# Designing a minibinder for a Streptomyces I36 peptidase inhibitor

The target is a Streptomyces protein of peptidase inhibitor family I36. The site is a set of beta strands with their neighboring loops.

Target sequence: MRSARTLARTVCATAVLGTTVALGTGPVSAAPATTTASCAYPYVCIQRLSDGVIIGRFQDVTSGYQDLPSRPSNVNIINTRHDDVAYIRYGNGSKVCVAPDSTFYIKDYVLTGIRISSSATCS

The minibinder has 87 residues, with a short strand and loops between two helices.

Starting sequence: LFELLQRIAQAQARLAAKQAVFRAFNAKPQVAQVKDPNGKKVPEGQGKNGAPYVYTRKEIKREMRREIREVQRELRRLQRRLRRLLA

Predicted structure:
């Protein structure tokens, strides 16, 4: 078995894809772990900073927060919507409102909820 | 040898990932309002008294660039080791 190219491809594919496909196995409904996919309209995405993977995608406007049971941390929030803000709830009760067409960087704090509002402005 | 090749592939993947995150971050402005648990606004560059720190765009870019440089250095070290083994 002298296929160094094959071994490299096998190692890369097996290690990365297997880990990525583990999908966080939780019901968090991490969006498909397409590591190269950008966050597209109309989604609000949670992007893991360490590897750029979109670990959550949301498009429904809701009156209440959708729980994030995986309690993700160290993420970028990407709001691709044009007329809706995205609210993020932290584990300590702090909240963030991410404007339309905007991002927000989160480090060292865990998220517990996300909500897309029909409002176009933070208030 | 096999372990070294695996480490190089992992470092290359991490580098690509961090560069992609940096590009995605740069593609949109950071416009957000942060409130502490009591509903008070937390200004950019602050985050004391129970509120999360609100990083400035400059701080974030500096950190992302630092992380990229770290992986580039690791990758260069690993590639030098490979060249020595294959020489």
């Amino acid at each position: 078995m002298r296929s160094a190219r094959t071994l490299a491809r096998t190692v890369c594919a097996t290690a990365v894809l297997g880990t990525t496909v583990a999908l966080g196995t939780g019901p968090v409904s991490a969006a498909p772990a397409t590591t190269t996919a950008s966050c597209a309209y109309p989604y609000v995405c949670i992007q893991r900073l360490s590897d750029g993977v979109i670990i959550g995608r949301f498009q429904d406007v809701t009156s209440g927060y959708q729980d994030l049971p995986s309690r993700p941390s160290n993420v970028n929030i990407i709001n691709t919507r044009h007329d809706d803000v995205a609210y993020i709830r932290y584990g300590n009760g702090s909240k963030v409102c991410v404007a339309p067409d905007s991002t927000f960087y989160i480090k060292d704090y865990v998220l517990t909820g996300i909500r897309i509002s029909s409002s176009a402005t933070c208030s | 040898l096999f372990e070294l090749l695996q480490r190089i592939a992992q470092a290359q993947a991490r580098l690509a990932a961090k560069q992609a995150v940096f590009r995605a971050f740069n593609a949109k402005p950071q416009v957000a309002q942060v409130k502490d648990p009591n509903g008070k606004k937390v200004p950019e560059g602050q985050g004391k008294n129970g509120a999360p720190y609100v990083y400035t765009r400059k701080e974030i870019k500096r950190e992302m660039r630092r992380e990229i440089r770290e992986v580039q250095r690791e990758l260069r070290r690993l590639q030098r080791r490979l060249r020595r083994l294959l020489a």

All structures and binding changes here are computed, and none has been confirmed by measurement. Each mutant is made from the current lead, the best design so far. Swapped residues belong to the binder, and the residues they touch belong to the target.

1. Val21, in the first helix, rests on Leu49, while loop residue Pro52 lies against Tyr90, Ser94 and Tyr109. Would Val21Thr with Pro52His help or hurt? They are predicted to hurt badly. The binder shifts, Thr21 hydrogen-bonds to Gln47, and His52 keeps only Tyr109. Both polar replacements may suit these largely hydrophobic patches poorly.

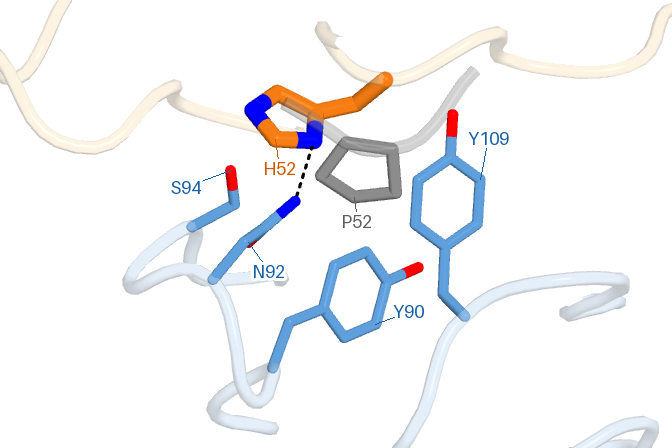
Pro52His, with the old side chain gray, the new one orange, and target Tyr90, Asn92, Ser94 and Tyr109 blue. Dashes in these pictures mark polar contacts in a single prediction; the text counts only contacts that most of the models share.

2. Phe25, in the first helix, grazes Asn76, Thr103 and Tyr105, and strand residue Val31 pairs with Ala99. Would ordering Phe25Tyr with Val31Lys give us a better binder? Yes, by prediction, and this becomes the current lead. Tyr25 settles against Thr103, and Lys31 adds a backbone hydrogen bond to it. Either could explain the gain.

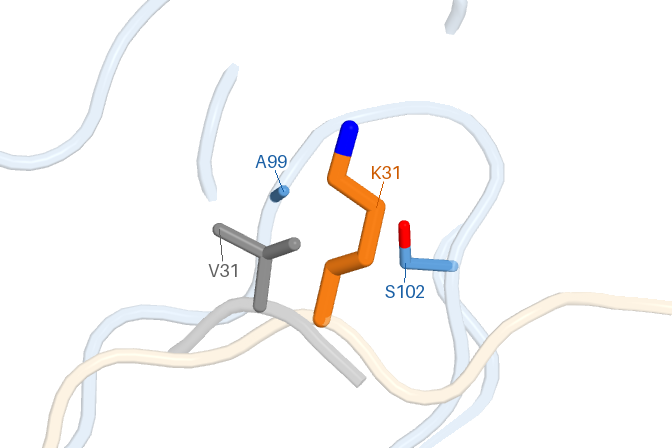
Val31Lys beside target Ala99 and Ser102.

3. On the strand, Gln33 pairs with Cys97 and touches Cys122, while Lys35 bonds to Lys95 and Ser123. Imagine Gln33Arg with Lys35Ile: how would affinity compare? Predicted affinity is roughly unchanged. Backbone pairing survives, and the bond to Ser123 passes from position 35 to Arg33, perhaps an even trade.

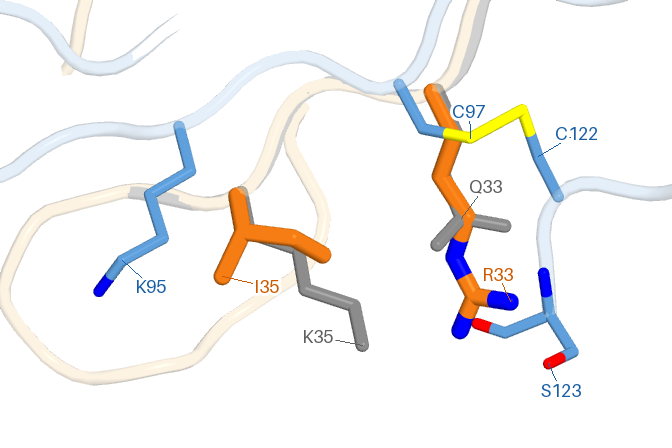
Gln33Arg and Lys35Ile beside target Lys95, Cys97, Cys122 and Ser123.

4. Val21 touches Leu49, and loop residue Gln30 lies on Thr103 and Phe104 while bonding to Tyr105's backbone. Would Val21Ile with Gln30Met help or hurt? They hurt modelled binding greatly. Ile21 meets Gln47 instead, Met30 keeps only Phe104, and binder Tyr25 and Lys28 lose contacts. Methionine cannot donate glutamine's hydrogen bond, which may contribute.

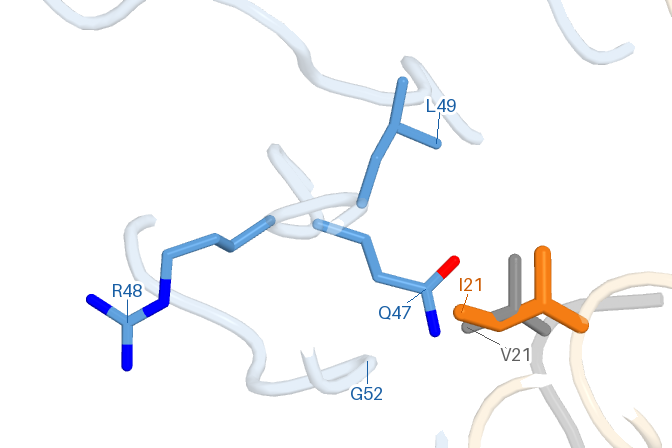
Val21Ile near target Gln47 and Leu49.

5. Strand residue Val34 sits against Val96 and Phe104, and loop residue Tyr55 against Tyr105. Would Val34Trp with Tyr55Met give a better binder? No, a far worse one is predicted. Met55 retains Tyr105, but Trp34 leaves Val96 and reaches Tyr90, Ser94 and Tyr109. The large ring may crowd binder Pro52, which loses Tyr90.

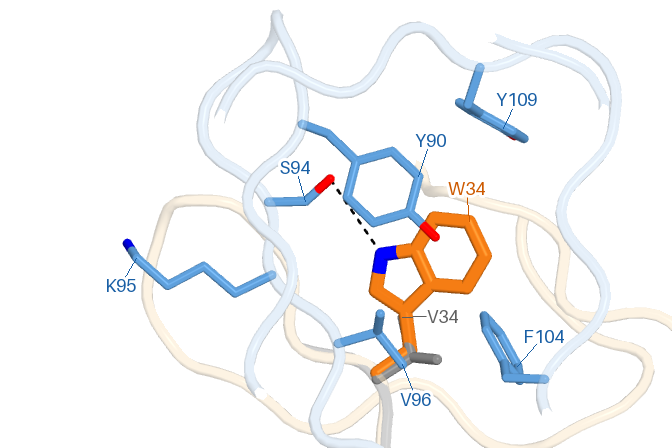
Val34Trp among target Tyr90, Val96, Phe104 and Tyr109.

6. In the second helix, Glu63 brushes Lys107 and Leu86 has no lasting contact. How would affinity compare with Glu63Arg and Leu86Ile? Computed affinity is comparable. Arg63 only skims Tyr105 and Lys107, and Ile86 stays uninvolved, so both positions seem peripheral.

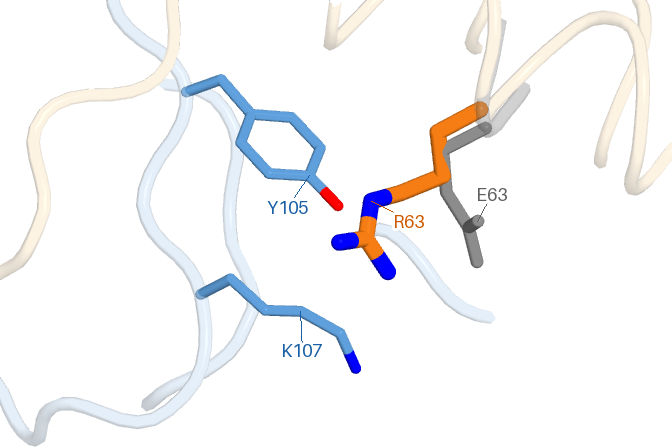
Glu63Arg near target Tyr105 and Lys107.

7. Gln33 meets Cys97 and Cys122, and Ile60, in the second helix, leans on Tyr105. Would Gln33Arg with Ile60Ala help or hurt? They help predicted binding, and both enter the current lead. Arg33 adds packing and a hydrogen bond at Ser123, and Ala60 keeps Tyr105. Binder Tyr25 gains Tyr105, and binder Tyr55 gains Lys107. Since Gln33Arg brings no gain in mutant 3, alanine may let its neighbors settle closer, though neither swap is tested alone.

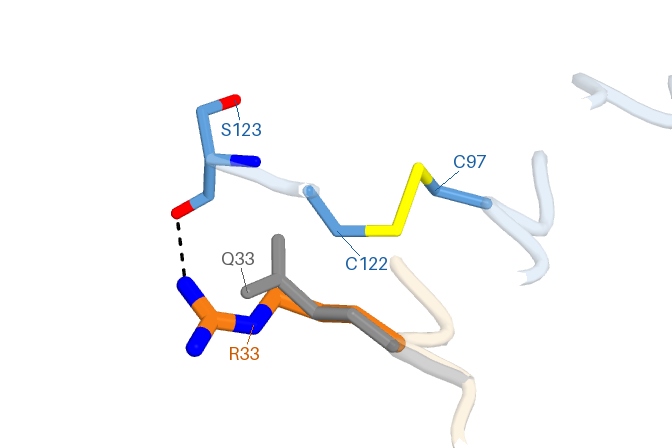
Gln33Arg beside target Cys97, Cys122 and Ser123.

8. In the loops, Pro29 and Gly50 make backbone hydrogen bonds to Thr103 and Asn92, respectively. Would ordering Pro29Asp with Gly50His improve our binder? No, it is predicted to be much worse. His50 keeps its bond, but Asp29 disengages and binder Lys28 loses its salt bridge to Asp101. Proline's rigidity may be what organizes this loop.

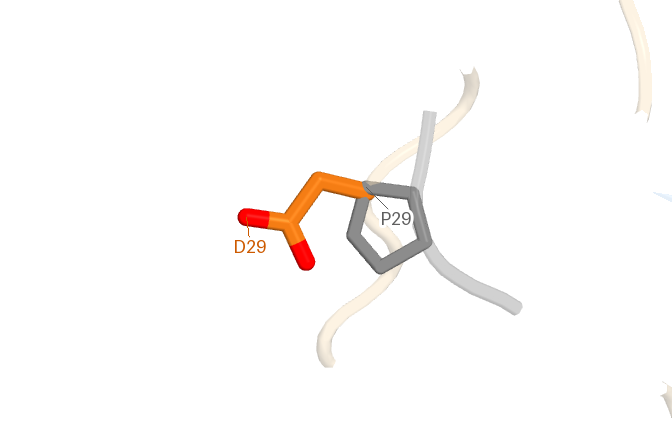
Pro29Asp, with the old binder laid onto the new pose and no target residue near enough to draw.

9. Loop residue Lys28 forms that salt bridge amid Ile78, Thr80, Ser102 and Thr103, while strand residue Ala32 touches Val98 and Phe104. Imagine Lys28Glu with Ala32His: where does affinity go? Far lower, by prediction. The binder shifts, Glu28 hardly reaches Asp101, and His32 loses Val98. Repulsion between the two acids is a likely cause, though histidine's bulk could add to it.

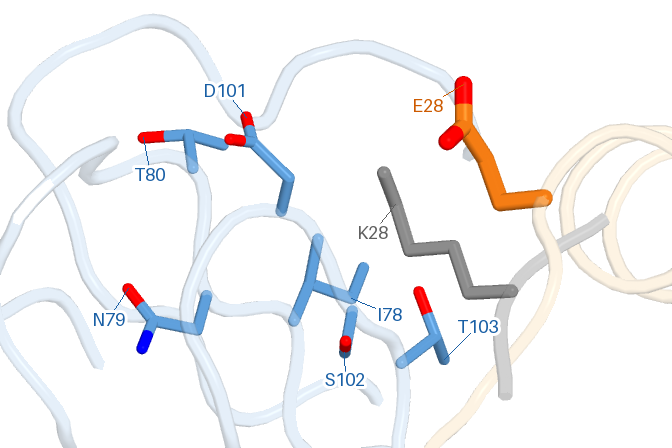
Lys28Glu near target Ile78, Thr80, Asp101 and Thr103.

10. Ala17, in the first helix, touches Asp51, and Lys35 pairs with Lys95. Would Ala17Gln with Lys35Arg help or hurt? Neither, really, in the model. Both contacts persist, and Arg35 adds a hydrogen bond to Ser123, perhaps worth little at a chain end.

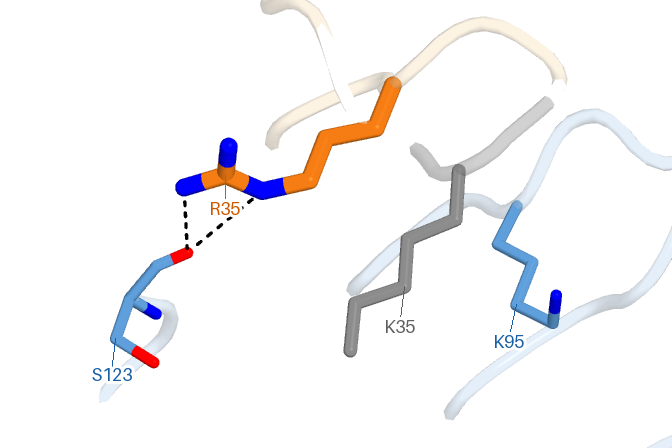
Lys35Arg beside target Lys95 and Ser123.

11. Pro52 nestles against Tyr90, Ser94 and Tyr109, and Glu67, in the second helix, grazes Lys107. Would Pro52Val with Glu67Asp give a better binder? No, an equivalent one is expected. Asp67 loses touch, while Val52 keeps proline's partners, suggesting that a compact nonpolar side chain suffices.

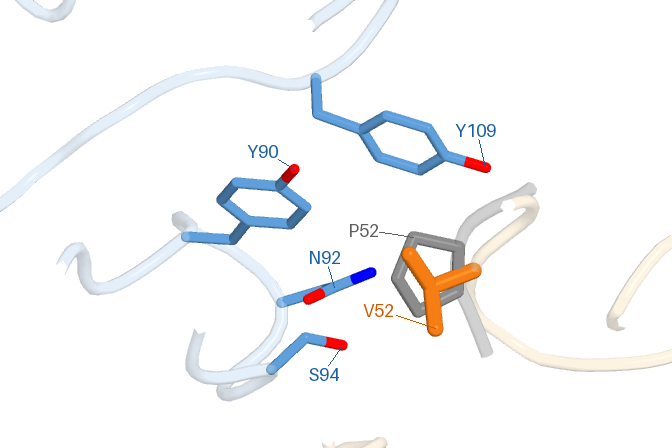
Pro52Val against target Tyr90, Ser94 and Tyr109.

12. Lys28 holds Asp101, and Glu67 only brushes Lys107. How would affinity compare with Lys28Glu and Glu67Arg? Predicted affinity is far lower. The binder cannot be placed reliably, so its contacts are unknown. The swap shared with mutant 9 casts suspicion on an acid facing Asp101.

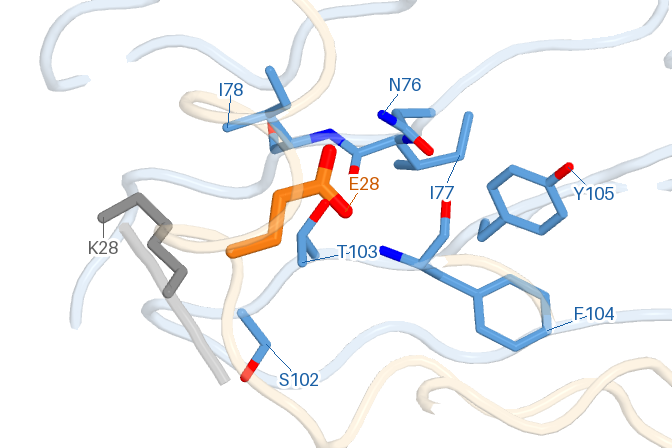
Lys28Glu, laid onto the earlier design's pose, near target Ile78, Ser102 and Thr103.

13. Tyr25 touches Thr103 and Tyr105, and Ala60 meets Tyr105 from the other helix. Would Tyr25Lys with Ala60Gly help or hurt? They are predicted to hurt severely. No trustworthy arrangement emerges, so contacts cannot tell us why. Losing the ring could weaken packing, and glycine could loosen the helix.

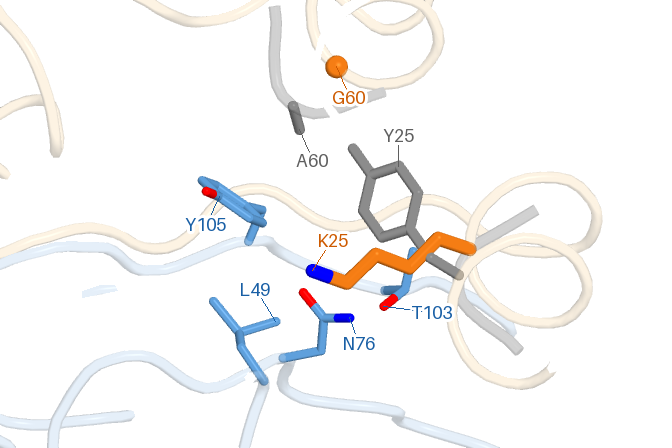
Tyr25Lys and Ala60Gly, laid onto the earlier design's pose, near target Thr103 and Tyr105.

14. Ala9, in the first helix, has no stable partner, whereas Arg33 engages Cys97, Cys122 and Ser123. Would ordering Ala9Leu with Arg33Glu get us a better binder? No, the prediction is an equivalent one. Leu9 stays uninvolved, and Glu33 loses Ser123 but still pairs with Cys97. Backbone apparently matters more than charge here.

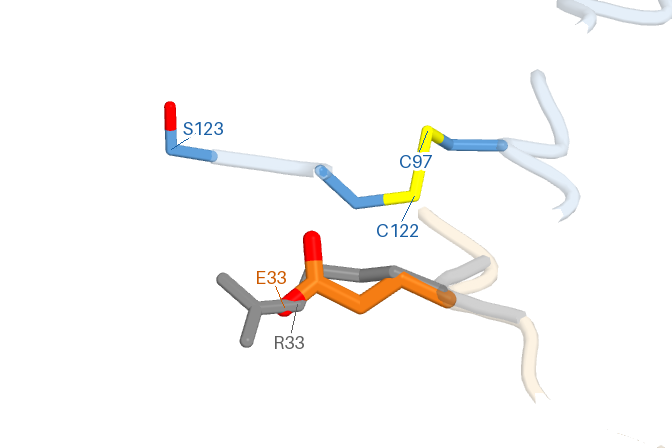
Arg33Glu beside target Cys97, Cys122 and Ser123.

15. Ala24, in the first helix, skims Gln47 and Ile78, and loop residue Pro37 rests on Gly93 and Ser94. Imagine Ala24Arg with Pro37Ala: what happens to affinity? Modelled affinity stays about level. Arg24 engages Cys39 and Ile78, while Ala37 loses Ser94 and binder Val21 and Lys28 give up some packing. Gains and losses may cancel.

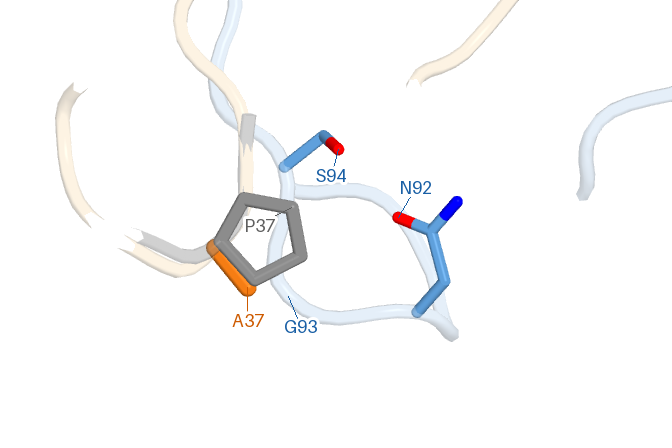
Pro37Ala near target Asn92, Gly93 and Ser94.

16. Ala24 lightly touches Gln47 and Ile78, and Gly50 bonds to Asn92. Would Ala24Gly with Gly50Ser help or hurt? They hurt computed binding greatly. Neither new residue holds a contact, the binder shifts, and its Val21, Tyr25 and Lys28 lose packing. Glycine may destabilize the helix that positions them.

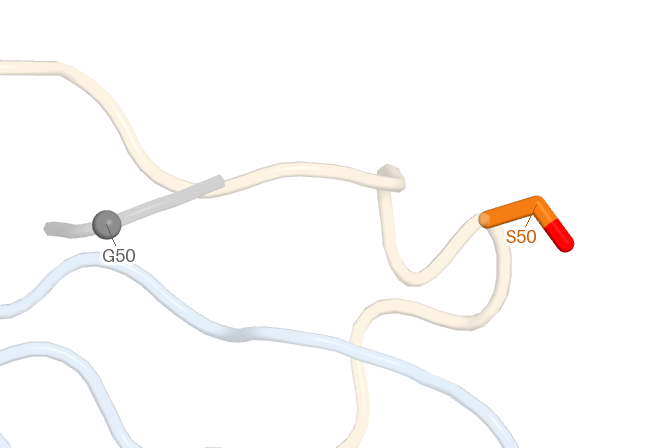
Gly50Ser, with the old binder laid onto the new pose and no target residue near enough to draw.

17. Arg33 meets Cys97, Cys122 and Ser123, and Gly50 meets Asn92. Would Arg33Ile with Gly50Asn make a better binder? No, predicted binding is equivalent. Ile33 keeps the same partners, and Asn50 lets go of Asn92. That bond seems dispensable, which points further toward Ala24Gly in mutant 16.

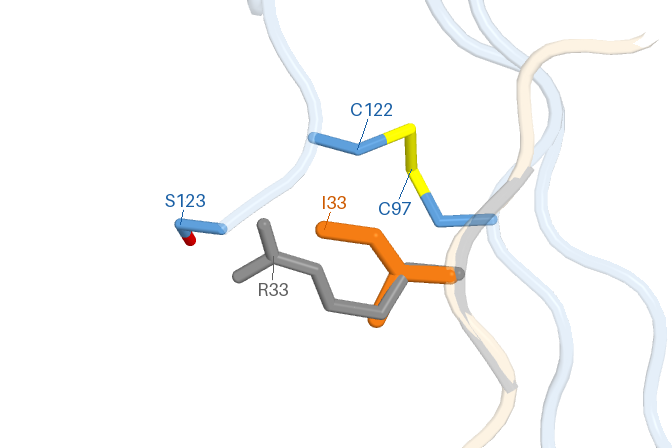
Arg33Ile beside target Cys97, Cys122 and Ser123.

18. Tyr25 lies on Thr103 and Tyr105, and Lys28 bridges to Asp101. How would affinity compare with Tyr25Phe and Lys28Arg? It is predicted to be comparable. Phe25 keeps both partners, and Arg28 stays against Asp101 without the salt bridge. A ring at 25 and a long, positive side chain at 28 may be enough.

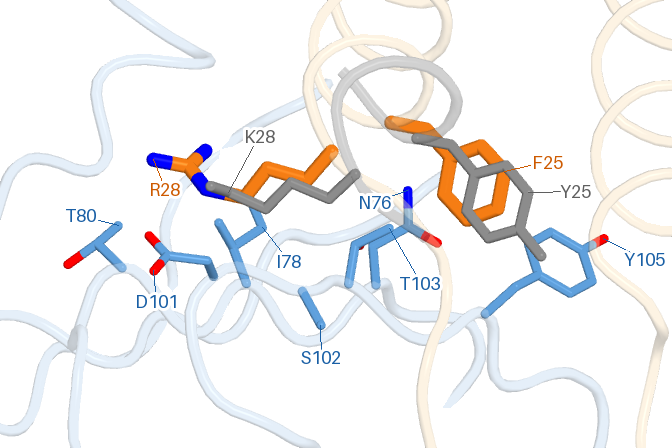
Tyr25Phe and Lys28Arg near target Ile78, Asp101, Thr103 and Tyr105.

19. Lys35 pairs with Lys95, and Ala60 touches Tyr105. Would Lys35Arg with Ala60Leu help or hurt? They hurt predicted binding sharply. Arg35 gains Ser123 and Leu60 retains Tyr105, but binder Tyr25 loses Thr103 and Tyr105. Lys35Arg is tolerated in mutant 10, so leucine is the likelier cause. Earlier leads carry isoleucine here, so shape may matter as well as size.

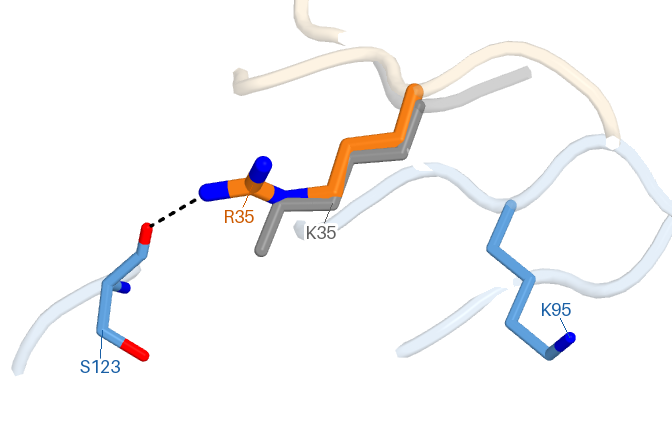
Lys35Arg next to target Lys95 and Ser123.

The best design overall is mutant 7, carrying Phe25Tyr, Val31Lys, Gln33Arg and Ile60Ala. It is predicted to bind far better than the starting design, with a confidently modelled interface.

Final sequence: LFELLQRIAQAQARLAAKQAVFRAYNAKPQKARVKDPNGKKVPEGQGKNGAPYVYTRKEAKREMRREIREVQRELRRLQRRLRRLLA

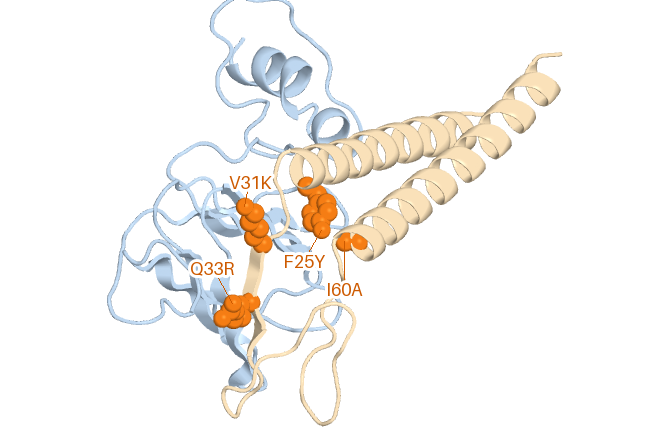
The final complex, with the target pale blue, the binder pale orange, and side chains changed from the start as orange spheres.

So what does this target want? The predictions favor a binder strand, positions 31 to 35, whose backbone pairs with target Lys95, Cys97 and Ala99. Side chains at 33 and 35 can vary, while small Ala32 and compact Val34 suit target Phe104. In the binder's loops, they favor a long, positive residue at 28 facing target Asp101, then Pro29 and Gln30, and proline or valine at 52 against target Tyr90 and Tyr109. In its helices, they favor Val21 on target Leu49, with an aromatic ring at 25 and alanine at 60 sharing target Tyr105.

Because the swaps come in pairs, individual blame remains an inference. Still, the predictions argue against acids at 28 or 29, bulky rings at 32 or 34, histidine at 52, leucine at 60, and glycine at helical positions 24 and 60.